Researcher: The target is rhamnose mutarotase from sordariomyceta, possibly just one domain: MWAKPSSETGSAGAAVDDSNNNAPSSPRSPAHARRDSAVRNPGRRFAQIVKLRPEHIAEYEKAHAAVWPEVLQQIRACNIQDYSIYHDKDSGILFASFKYVGYDYAGDMEKMRENPKVREWWQMTDGWQESLVPGAKSSESGSPPWWKEVKEVFYNP

The starting nanobody is: QVQLQESGGGLVQAGGSLRLSCAASGSTSSILYTGWYRQAPGKEREFVAGIFRFGIESYADSVKGRFTISRDNAKNTVYLQMNSLKPEDTAVYYCAVQLRPKGSYGVRDPEAFDYWGQGTQVTVSS

Modelled complex:
């Protein structure tokens, strides 16, 4: 299960460093209307880490081999794509990445939190993980975030 | 408030079986995770097995393949089926429950548990 990134602007650990979202627009000119029908939101990329407690590796892998359909449906409904979680056993790090293609990240993450099945999933996975964010309580509370956001330092599409 | 009552302990020969029960009463709909712990004389309390409300199970390495945890939601009872018992399984067995995750503690950490039973003695003779 992925964790909600911080939505707070101005927080040192909360920013998503996605140049597509931060790039200044070209000088204002009328956009060609026909291009709008072919253009998709290019998306924002997220990368996050948390520790996996080593006694729970088997449970974690088993759960993620058969993620509950309701959780998968909510991830899709919240405009999350290309969601991957990698585990490095030596460091204990779970590394997650995903692409958000919606237009209201905070609103979509609130819809995620409102889903009772997602909350149940988080209650399970939180107990297998150790947050790297000081003061984090749970994925559900999300303030501060359970998964630590990490900076994108290179991207080649 | 949740109250827990263990039962099913007793004396059994090595190689035998016992089934422990942990019956919960009170505000049982709020239980997230039920665990079994054991404590032999002079030793630290150790995790044996646990089960989430959703049915996901976990086991200590020392009991994998021999013990099975299960739950009956209608009876608010969690069972520990103990097969192929060994003298080193001799201990007082406690059940315990968590109502919610506690961010500082992993799910098996005793500090993560809100309520504990009184314990039931299991003695495995050689």
């Amino acid at each position: 299960m992925w964790a909600k990134p911080s939505s707070e602007t101005g927080s040192a650990g909360a920013a998503v460093d996605d140049s597509n979202n931060n790039a200044p627009s070209s000088p204002r000119s009328p956009a060609h209307a026909r291009r709008d029908s072919a253009v998709r939101n290019p998306g924002r990329r997220f990368a996050q880490i948390v520790k996996l407690r080593p006694e729970h590796i088997a449970e974690y892998e088993k759960a993620h081999a058969a993620v509950w359909p309701e959780v998968l449906q909510q991830i899709r409904a919240c405009n999350i794509q290309d969601y991957s979680i990698y585990h490095d056993k030596d460091s204990g790090i779970l590394f997650a990445s995903f692409k958000y293609v919606g237009y209201d990240y905070a609103g979509d993450m609130e819809k995620m939190r409102e889903n009772p099945k997602v909350r149940e999933w988080w209650q399970m996975t939180d107990g297998w993980q150790e947050s790297l964010v000081p003061g984090a309580k749970s994925s559900e509370s999300g303030s501060p975030p359970w998964w630590k956001e990490v900076k994108e330092v290179f991207y080649n599409p | 408030q949740v109250q827990l009552q263990e039962s099913g302990g007793g004396l059994v020969q090595a190689g035998g079986s016992l089934r422990l029960s942990c019956a919960a009463s009170g505000s049982t709909s709020s239980i997230l995770y039920t665990g079994w712990y054991r404590q032999a004389p002079g030793k630290e309390r150790e995790f044996v097995a646990g089960i989430f409300r959703f049915g996901i199970e976990s086991y200590a390495d020392s009991v994998k393949g021999r013990f099975t945890i299960s739950r009956d939601n209608a009876k608010n009872t969690v069972y520990l089926q103990m097969n192929s018992l060994k003298p080193e399984d001799t201990a007082v067995y406690y059940c315990a429950v968590q109502l919610r995750p506690k961010g500082s503690y992993g799910v098996r950490d005793p500090e993560a548990f809100d309520y504990w039973g009184q314990g039931t003695q299991v003695t495995v003779s050689s």

How does it sit?

Modeller: Every structure and binding effect here is computed, not measured. Numbering runs sequentially along each chain, with no antibody scheme.

In the binder's CDR2, Phe52, Phe54 and Ile56 gather around target Met124, on a helix. Phe52 also meets target Trp128, and Phe54 meets Trp68 and Glu120. Target Gln123 hydrogen-bonds with binder Arg53 and touches Leu32 of CDR1 and Pro101 of CDR3. Further along CDR3, Val107 lies against target Gly127, and Arg108 reaches Glu59.

Researcher: That is our first incumbent. Is R108Y better, worse or a tie?

Modeller: Far worse, by prediction. Binder Arg108 rests against target His56 and forms a salt bridge with Glu59, whereas the tyrosine design cannot be placed with confidence. A bulky, neutral ring probably suits this acidic spot poorly.

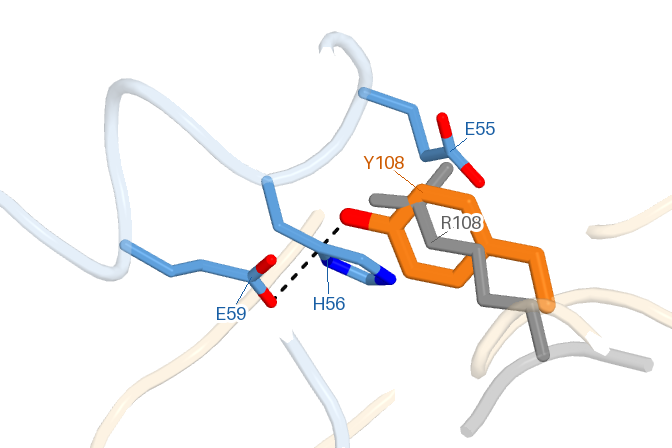
R108Y near target Glu55, His56 and Glu59, with the old side chain gray, the new one orange and target residues blue. Each close-up shows one of several predicted models, with close polar atoms joined by dashes; the description keeps to bonds found in a majority of the models.

Researcher: L32F with R108A: keep or toss?

Modeller: Toss; predicted binding is much worse. In the incumbent, Leu32 touches target Gln123 and Arg108 pairs with Glu59. Enlarging one while truncating the other leaves no reliable pose, and either substitution could be responsible.

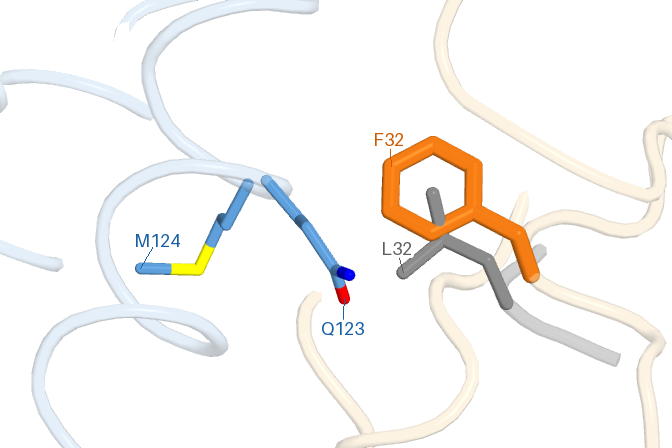
L32F beside target Gln123 and Met124.

Researcher: With S104G and V107A, does the binder hold on any differently?

Modeller: Yes, it is predicted to hold better, and this design becomes the incumbent. In CDR3, Gly104 grazes target Arg53 as serine does, and Ala107 retains valine's packing and backbone hydrogen bond with target Gly127. A bond between backbones needs no large side chain, but these unchanged contacts don't explain the gain.

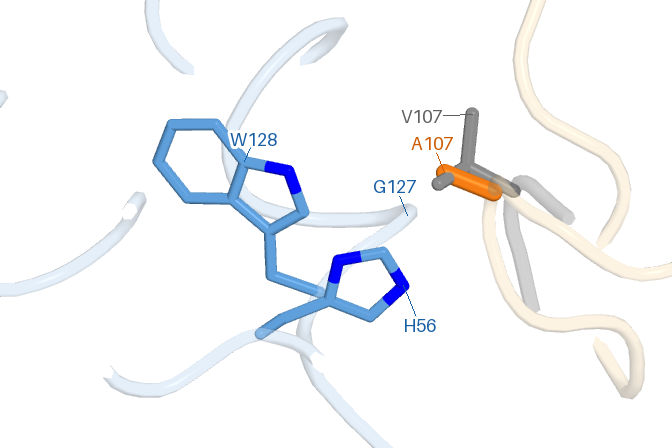
V107A with target His56, Gly127 and Trp128.

Researcher: What do F54P and R108I together do to binding?

Modeller: It is expected to become far weaker. The incumbent's Phe54 lies against target Trp68, Glu120 and Met124, while its Arg108 adds a hydrogen bond to the Glu55 backbone alongside the salt bridge. The new design has no dependable placement. Proline may distort CDR2, and isoleucine cannot make those polar bonds, but the effects are inseparable here.

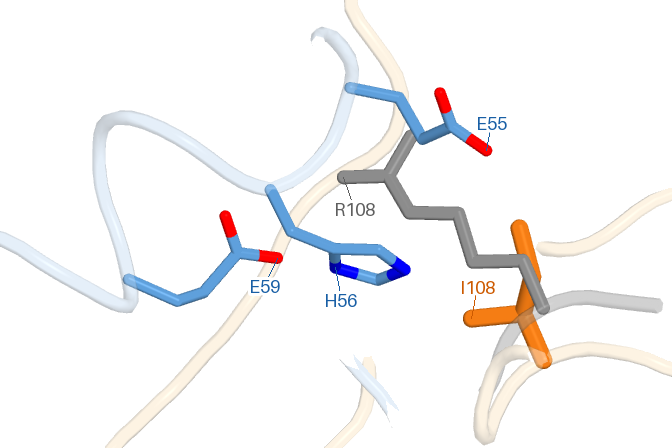
R108I beside target Glu55, His56 and Glu59.

Researcher: Is Y105G predicted to improve on the incumbent?

Modeller: No, it is a large step backward. Tyr105 of CDR3 only brushes target Arg53, so contacts don't explain why the pose becomes uncertain. Perhaps tyrosine supports the loop's shape, and a run of glycines leaves it too flexible.

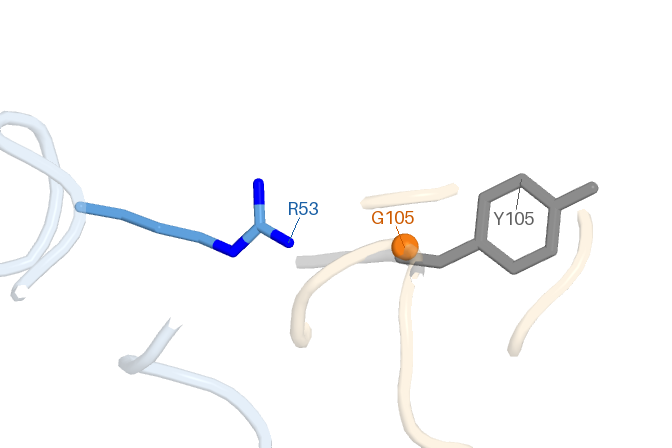
Y105G near target Arg53.

Researcher: How would you tag F54S with G103S: better, worse or tie?

Modeller: Better in the prediction, so both substitutions join the incumbent. Binder Ser54 still touches target Trp68 but gives up phenylalanine's contacts with Glu120 and Met124. In CDR3, Ser103 skims target Ala136 and Lys137, where glycine skims only Lys137. A small polar residue may sit more comfortably near Glu120, or serine may steady CDR3; neither can be credited alone.

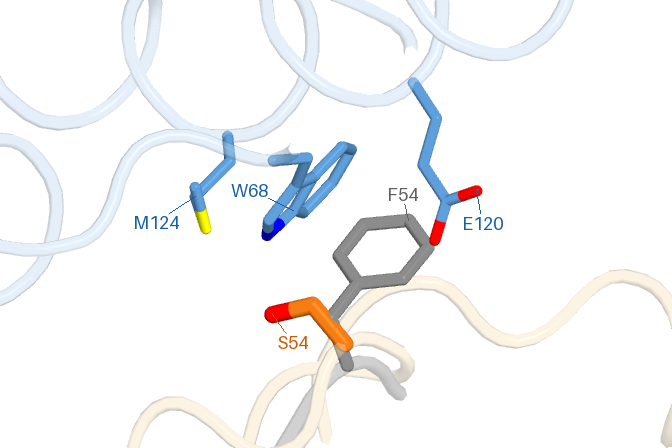
F54S with target Trp68, Glu120 and Met124.

Researcher: Keep or toss I56Q with S103Q?

Modeller: Toss; modelled binding worsens sharply. Binder Ile56 now nestles among target Glu59, Ala63, Met124 and Trp128, while Ser103 hardly reaches Ala136 and Lys137. With two glutamines, no convincing pose emerges. A polar amide in that largely hydrophobic patch is a plausible cause, though S103Q may contribute.

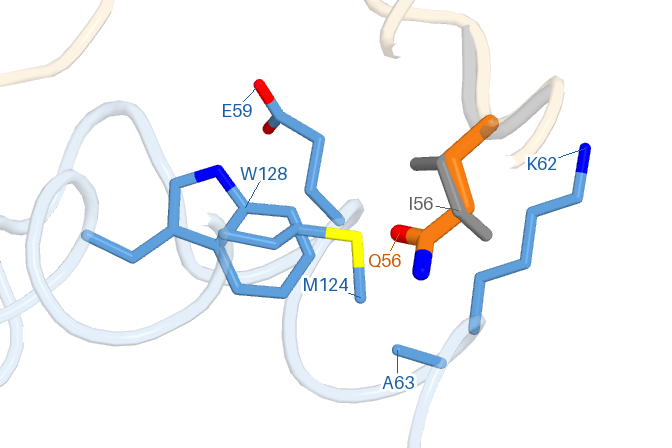
I56Q, laid onto the earlier design's pose, among target Glu59, Lys62, Ala63, Met124 and Trp128.

Researcher: Does swapping in F52L and R53K alter the hold?

Modeller: Yes, the binder is predicted to lose much of it. Its Phe52 sits against target Met124 and Trp128, and its Arg53 now forms a salt bridge with Glu120. The substituted design's position is unresolved. Both changes preserve general chemistry, which suggests that shape or reach matters for at least one.

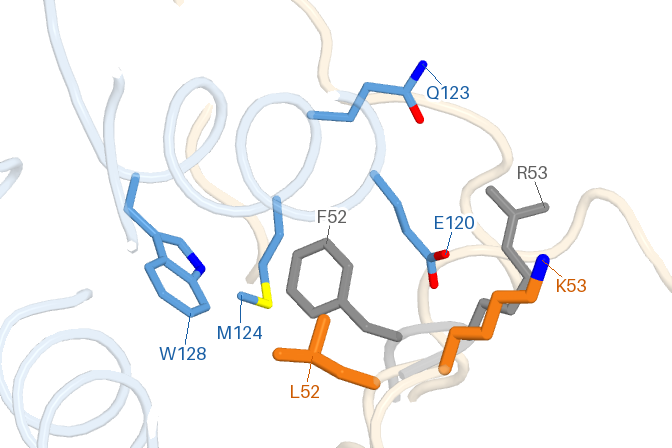
F52L and R53K with target Glu120, Gln123, Met124 and Trp128.

Researcher: What consequence does S54V with R108N have?

Modeller: Essentially none for predicted binding, so the incumbent stays. Binder Val54 keeps the contact with target Trp68 and adds Glu120. Asn108 still touches target His56 but loses arginine's contacts with Glu55 and its bridge to Glu59. That bridge therefore seems dispensable in this design, although valine could be offsetting its loss.

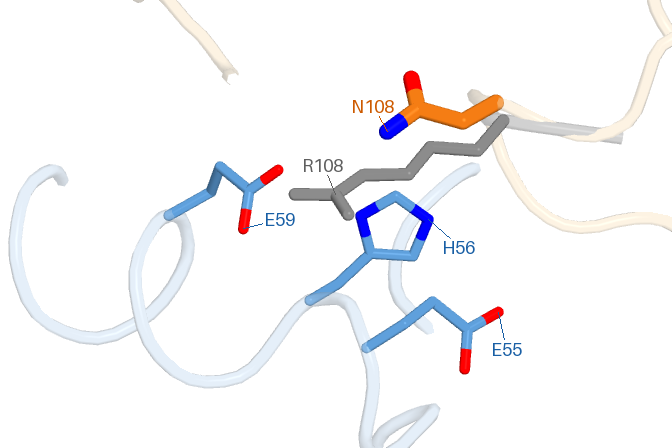
R108N near target Glu55, His56 and Glu59.

Researcher: Would I56F be an improvement on the incumbent?

Modeller: Yes, a predicted improvement, and it is carried forward. Binder Phe56 keeps isoleucine's contacts with target Glu59, Ala63, Met124 and Trp128, and also reaches Lys62. The larger ring probably fills this patch between helices more completely. Elsewhere, backbone hydrogen bonds appear from binder Ser54 to target Glu120 and from binder Glu57 to target Lys62, while Arg108 loses its bond to the target's Glu55 backbone.

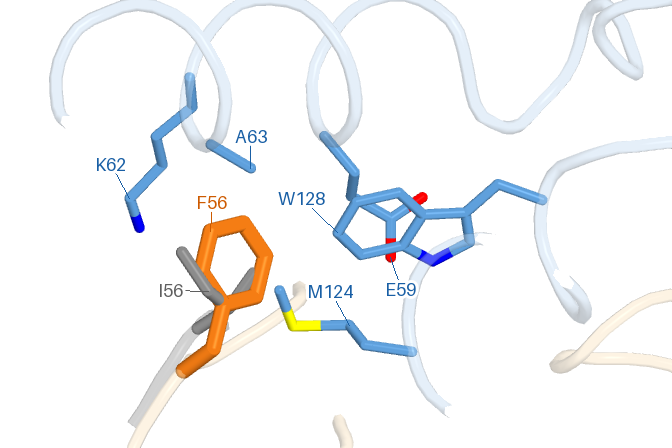
I56F among target Glu59, Lys62, Ala63, Met124 and Trp128.

Researcher: Better, worse or a tie for L32R with S103G?

Modeller: Worse, as computed. Binder Arg32 keeps leucine's contact with target Gln123 and adds a hydrogen bond to its backbone. However, the incumbent's Ser103 now bonds to the target's Ala136 backbone and leans on Lys137, whereas glycine merely grazes Lys137. Binder Pro101 also loses contact with target Asp126. The CDR3 losses may outweigh the new bond, though arginine could carry its own cost.

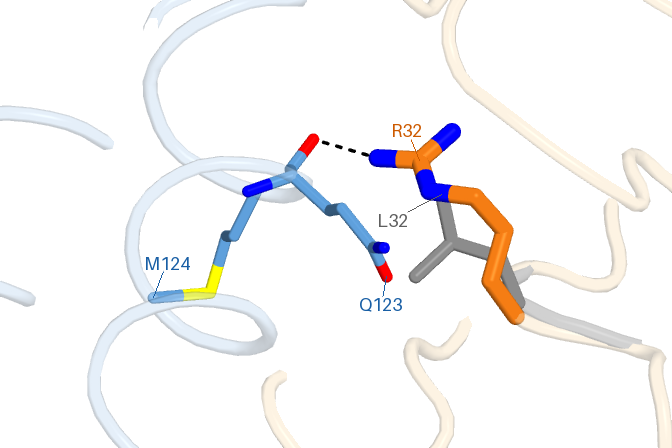
L32R beside target Gln123 and Met124.

Researcher: F52L plus Y105L: keep or toss?

Modeller: Toss; expected binding falls steeply. Binder Phe52 contacts target Met124 and Trp128, and Tyr105 lightly touches target Arg53. With leucine replacing both rings, there is no trustworthy pose. Poorer packing, an altered CDR3 shape or both could account for it.

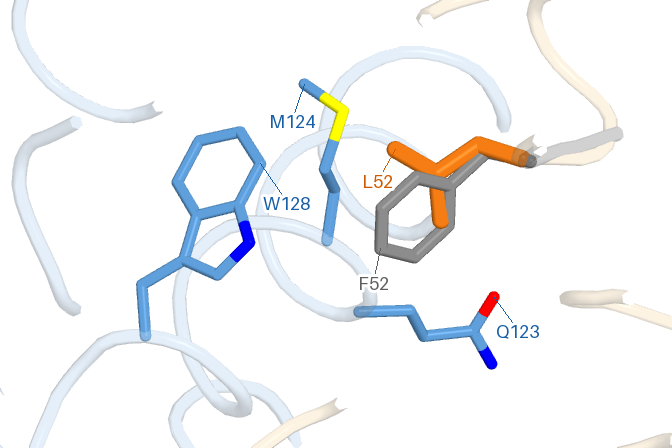
F52L, laid onto the earlier design's pose, with target Gln123, Met124 and Trp128.

Researcher: Does the binder grip differently with R53H and R108N?

Modeller: Yes, its predicted grip is far weaker. Binder Arg53 pairs with target Glu120 and hydrogen-bonds to Gln123, while Arg108 pairs with Glu59. Without these arginines, the binder cannot be confidently positioned. Since R108N is tolerated alongside S54V, suspicion falls on the shorter, mostly neutral histidine, or on losing both salt bridges at once.

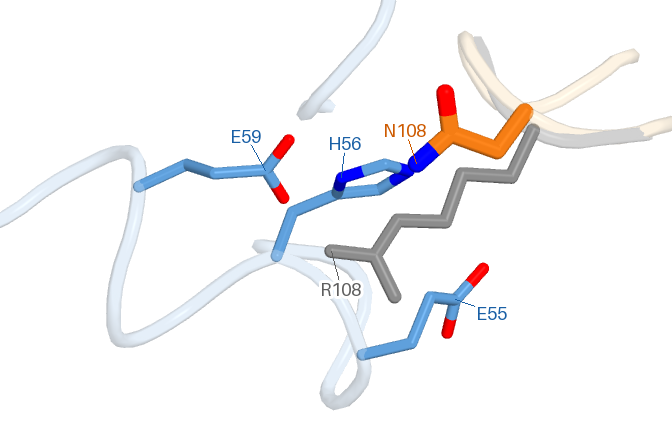
R108N, laid onto the earlier design's pose, near target Glu55, His56 and Glu59.

Researcher: What does F52I do to binding?

Modeller: Modelled binding becomes much weaker. Binder Phe52 presents a flat ring to target Met124 and Trp128, while isoleucine yields no clear placement. This substitution stands alone, so hydrophobicity by itself appears insufficient. A branched chain probably cannot match the ring's fit against methionine and tryptophan.

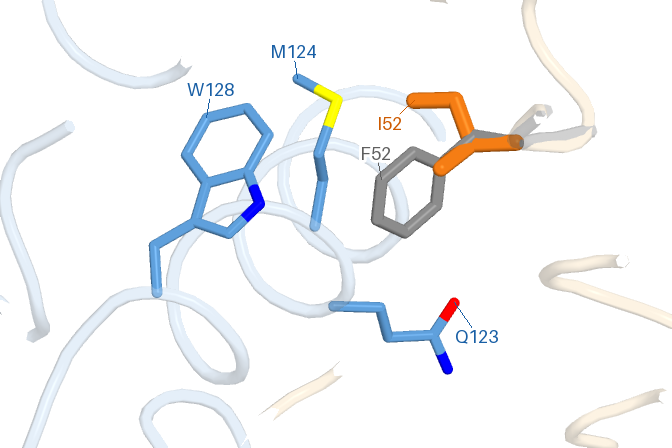
F52I, laid onto the earlier design's pose, with target Gln123, Met124 and Trp128.

Researcher: Is G106F predicted to beat the incumbent?

Modeller: No, it falls far behind. Gly106 in CDR3 just brushes target Arg53, His56 and Gly127, and with phenylalanine the pose is uncertain. There may be no room for a ring, or the loop may need a backbone turn that glycine adopts more easily.

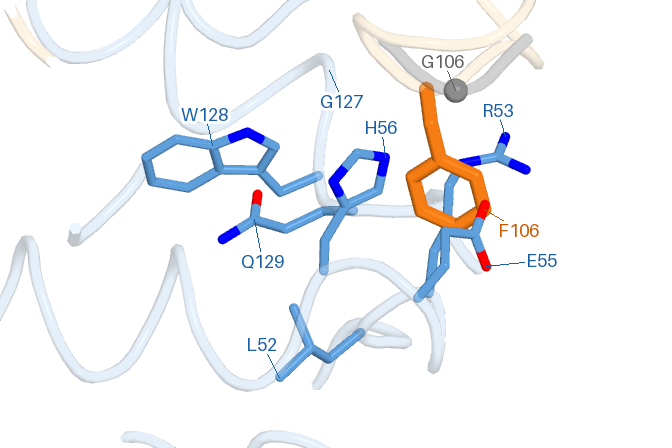
G106F, laid onto the earlier design's pose, with target residues including Arg53, His56, Gly127 and Trp128.

Researcher: Which design is best overall?

Modeller: The one carrying F54S, I56F, G103S, S104G and V107A. It is predicted to be far better than the start, with a confidently modelled interface: QVQLQESGGGLVQAGGSLRLSCAASGSTSSILYTGWYRQAPGKEREFVAGIFRSGFESYADSVKGRFTISRDNAKNTVYLQMNSLKPEDTAVYYCAVQLRPKSGYGARDPEAFDYWGQGTQVTVSS

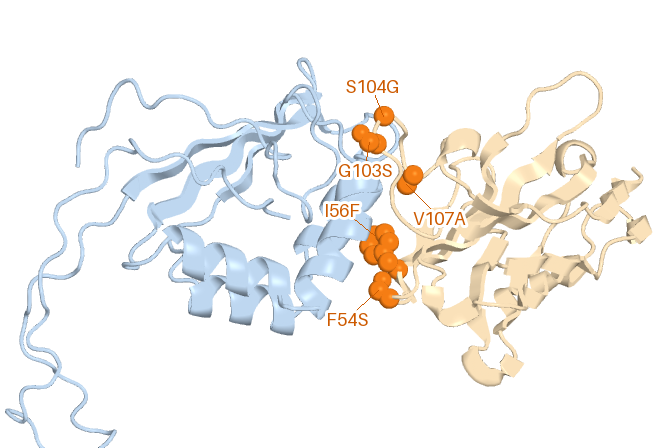
The whole final complex, with the target pale blue, the binder pale orange and side chains that differ from the start as orange spheres.

Researcher: What does this target want from a binder?

Modeller: The predictions favor aromatic rings at binder positions 52 and 56, against target Met124 and Trp128, and single substitutions support both. Beside them, they favor binder Arg53 reaching target Glu120 and Gln123, a small residue at 54 by target Trp68, and leucine retained at 32, though that evidence comes from paired changes.

In CDR3, the favored design has Pro101 against target Gln123 and Asp126, Ser103 bonding to the target's Ala136 backbone, glycine at 104, and Ala107 pairing backbones with target Gly127. Binder Arg108 suits target Glu59, although asparagine is tolerated alongside Val54.

The predictions argue against aliphatic replacements for Phe52, tyrosine at 108 and, less certainly, other hydrophobic residues at 108, proline at 54 or glutamine at 56. They also favor keeping Tyr105 and Gly106, which scarcely contact the target yet appear costly to replace.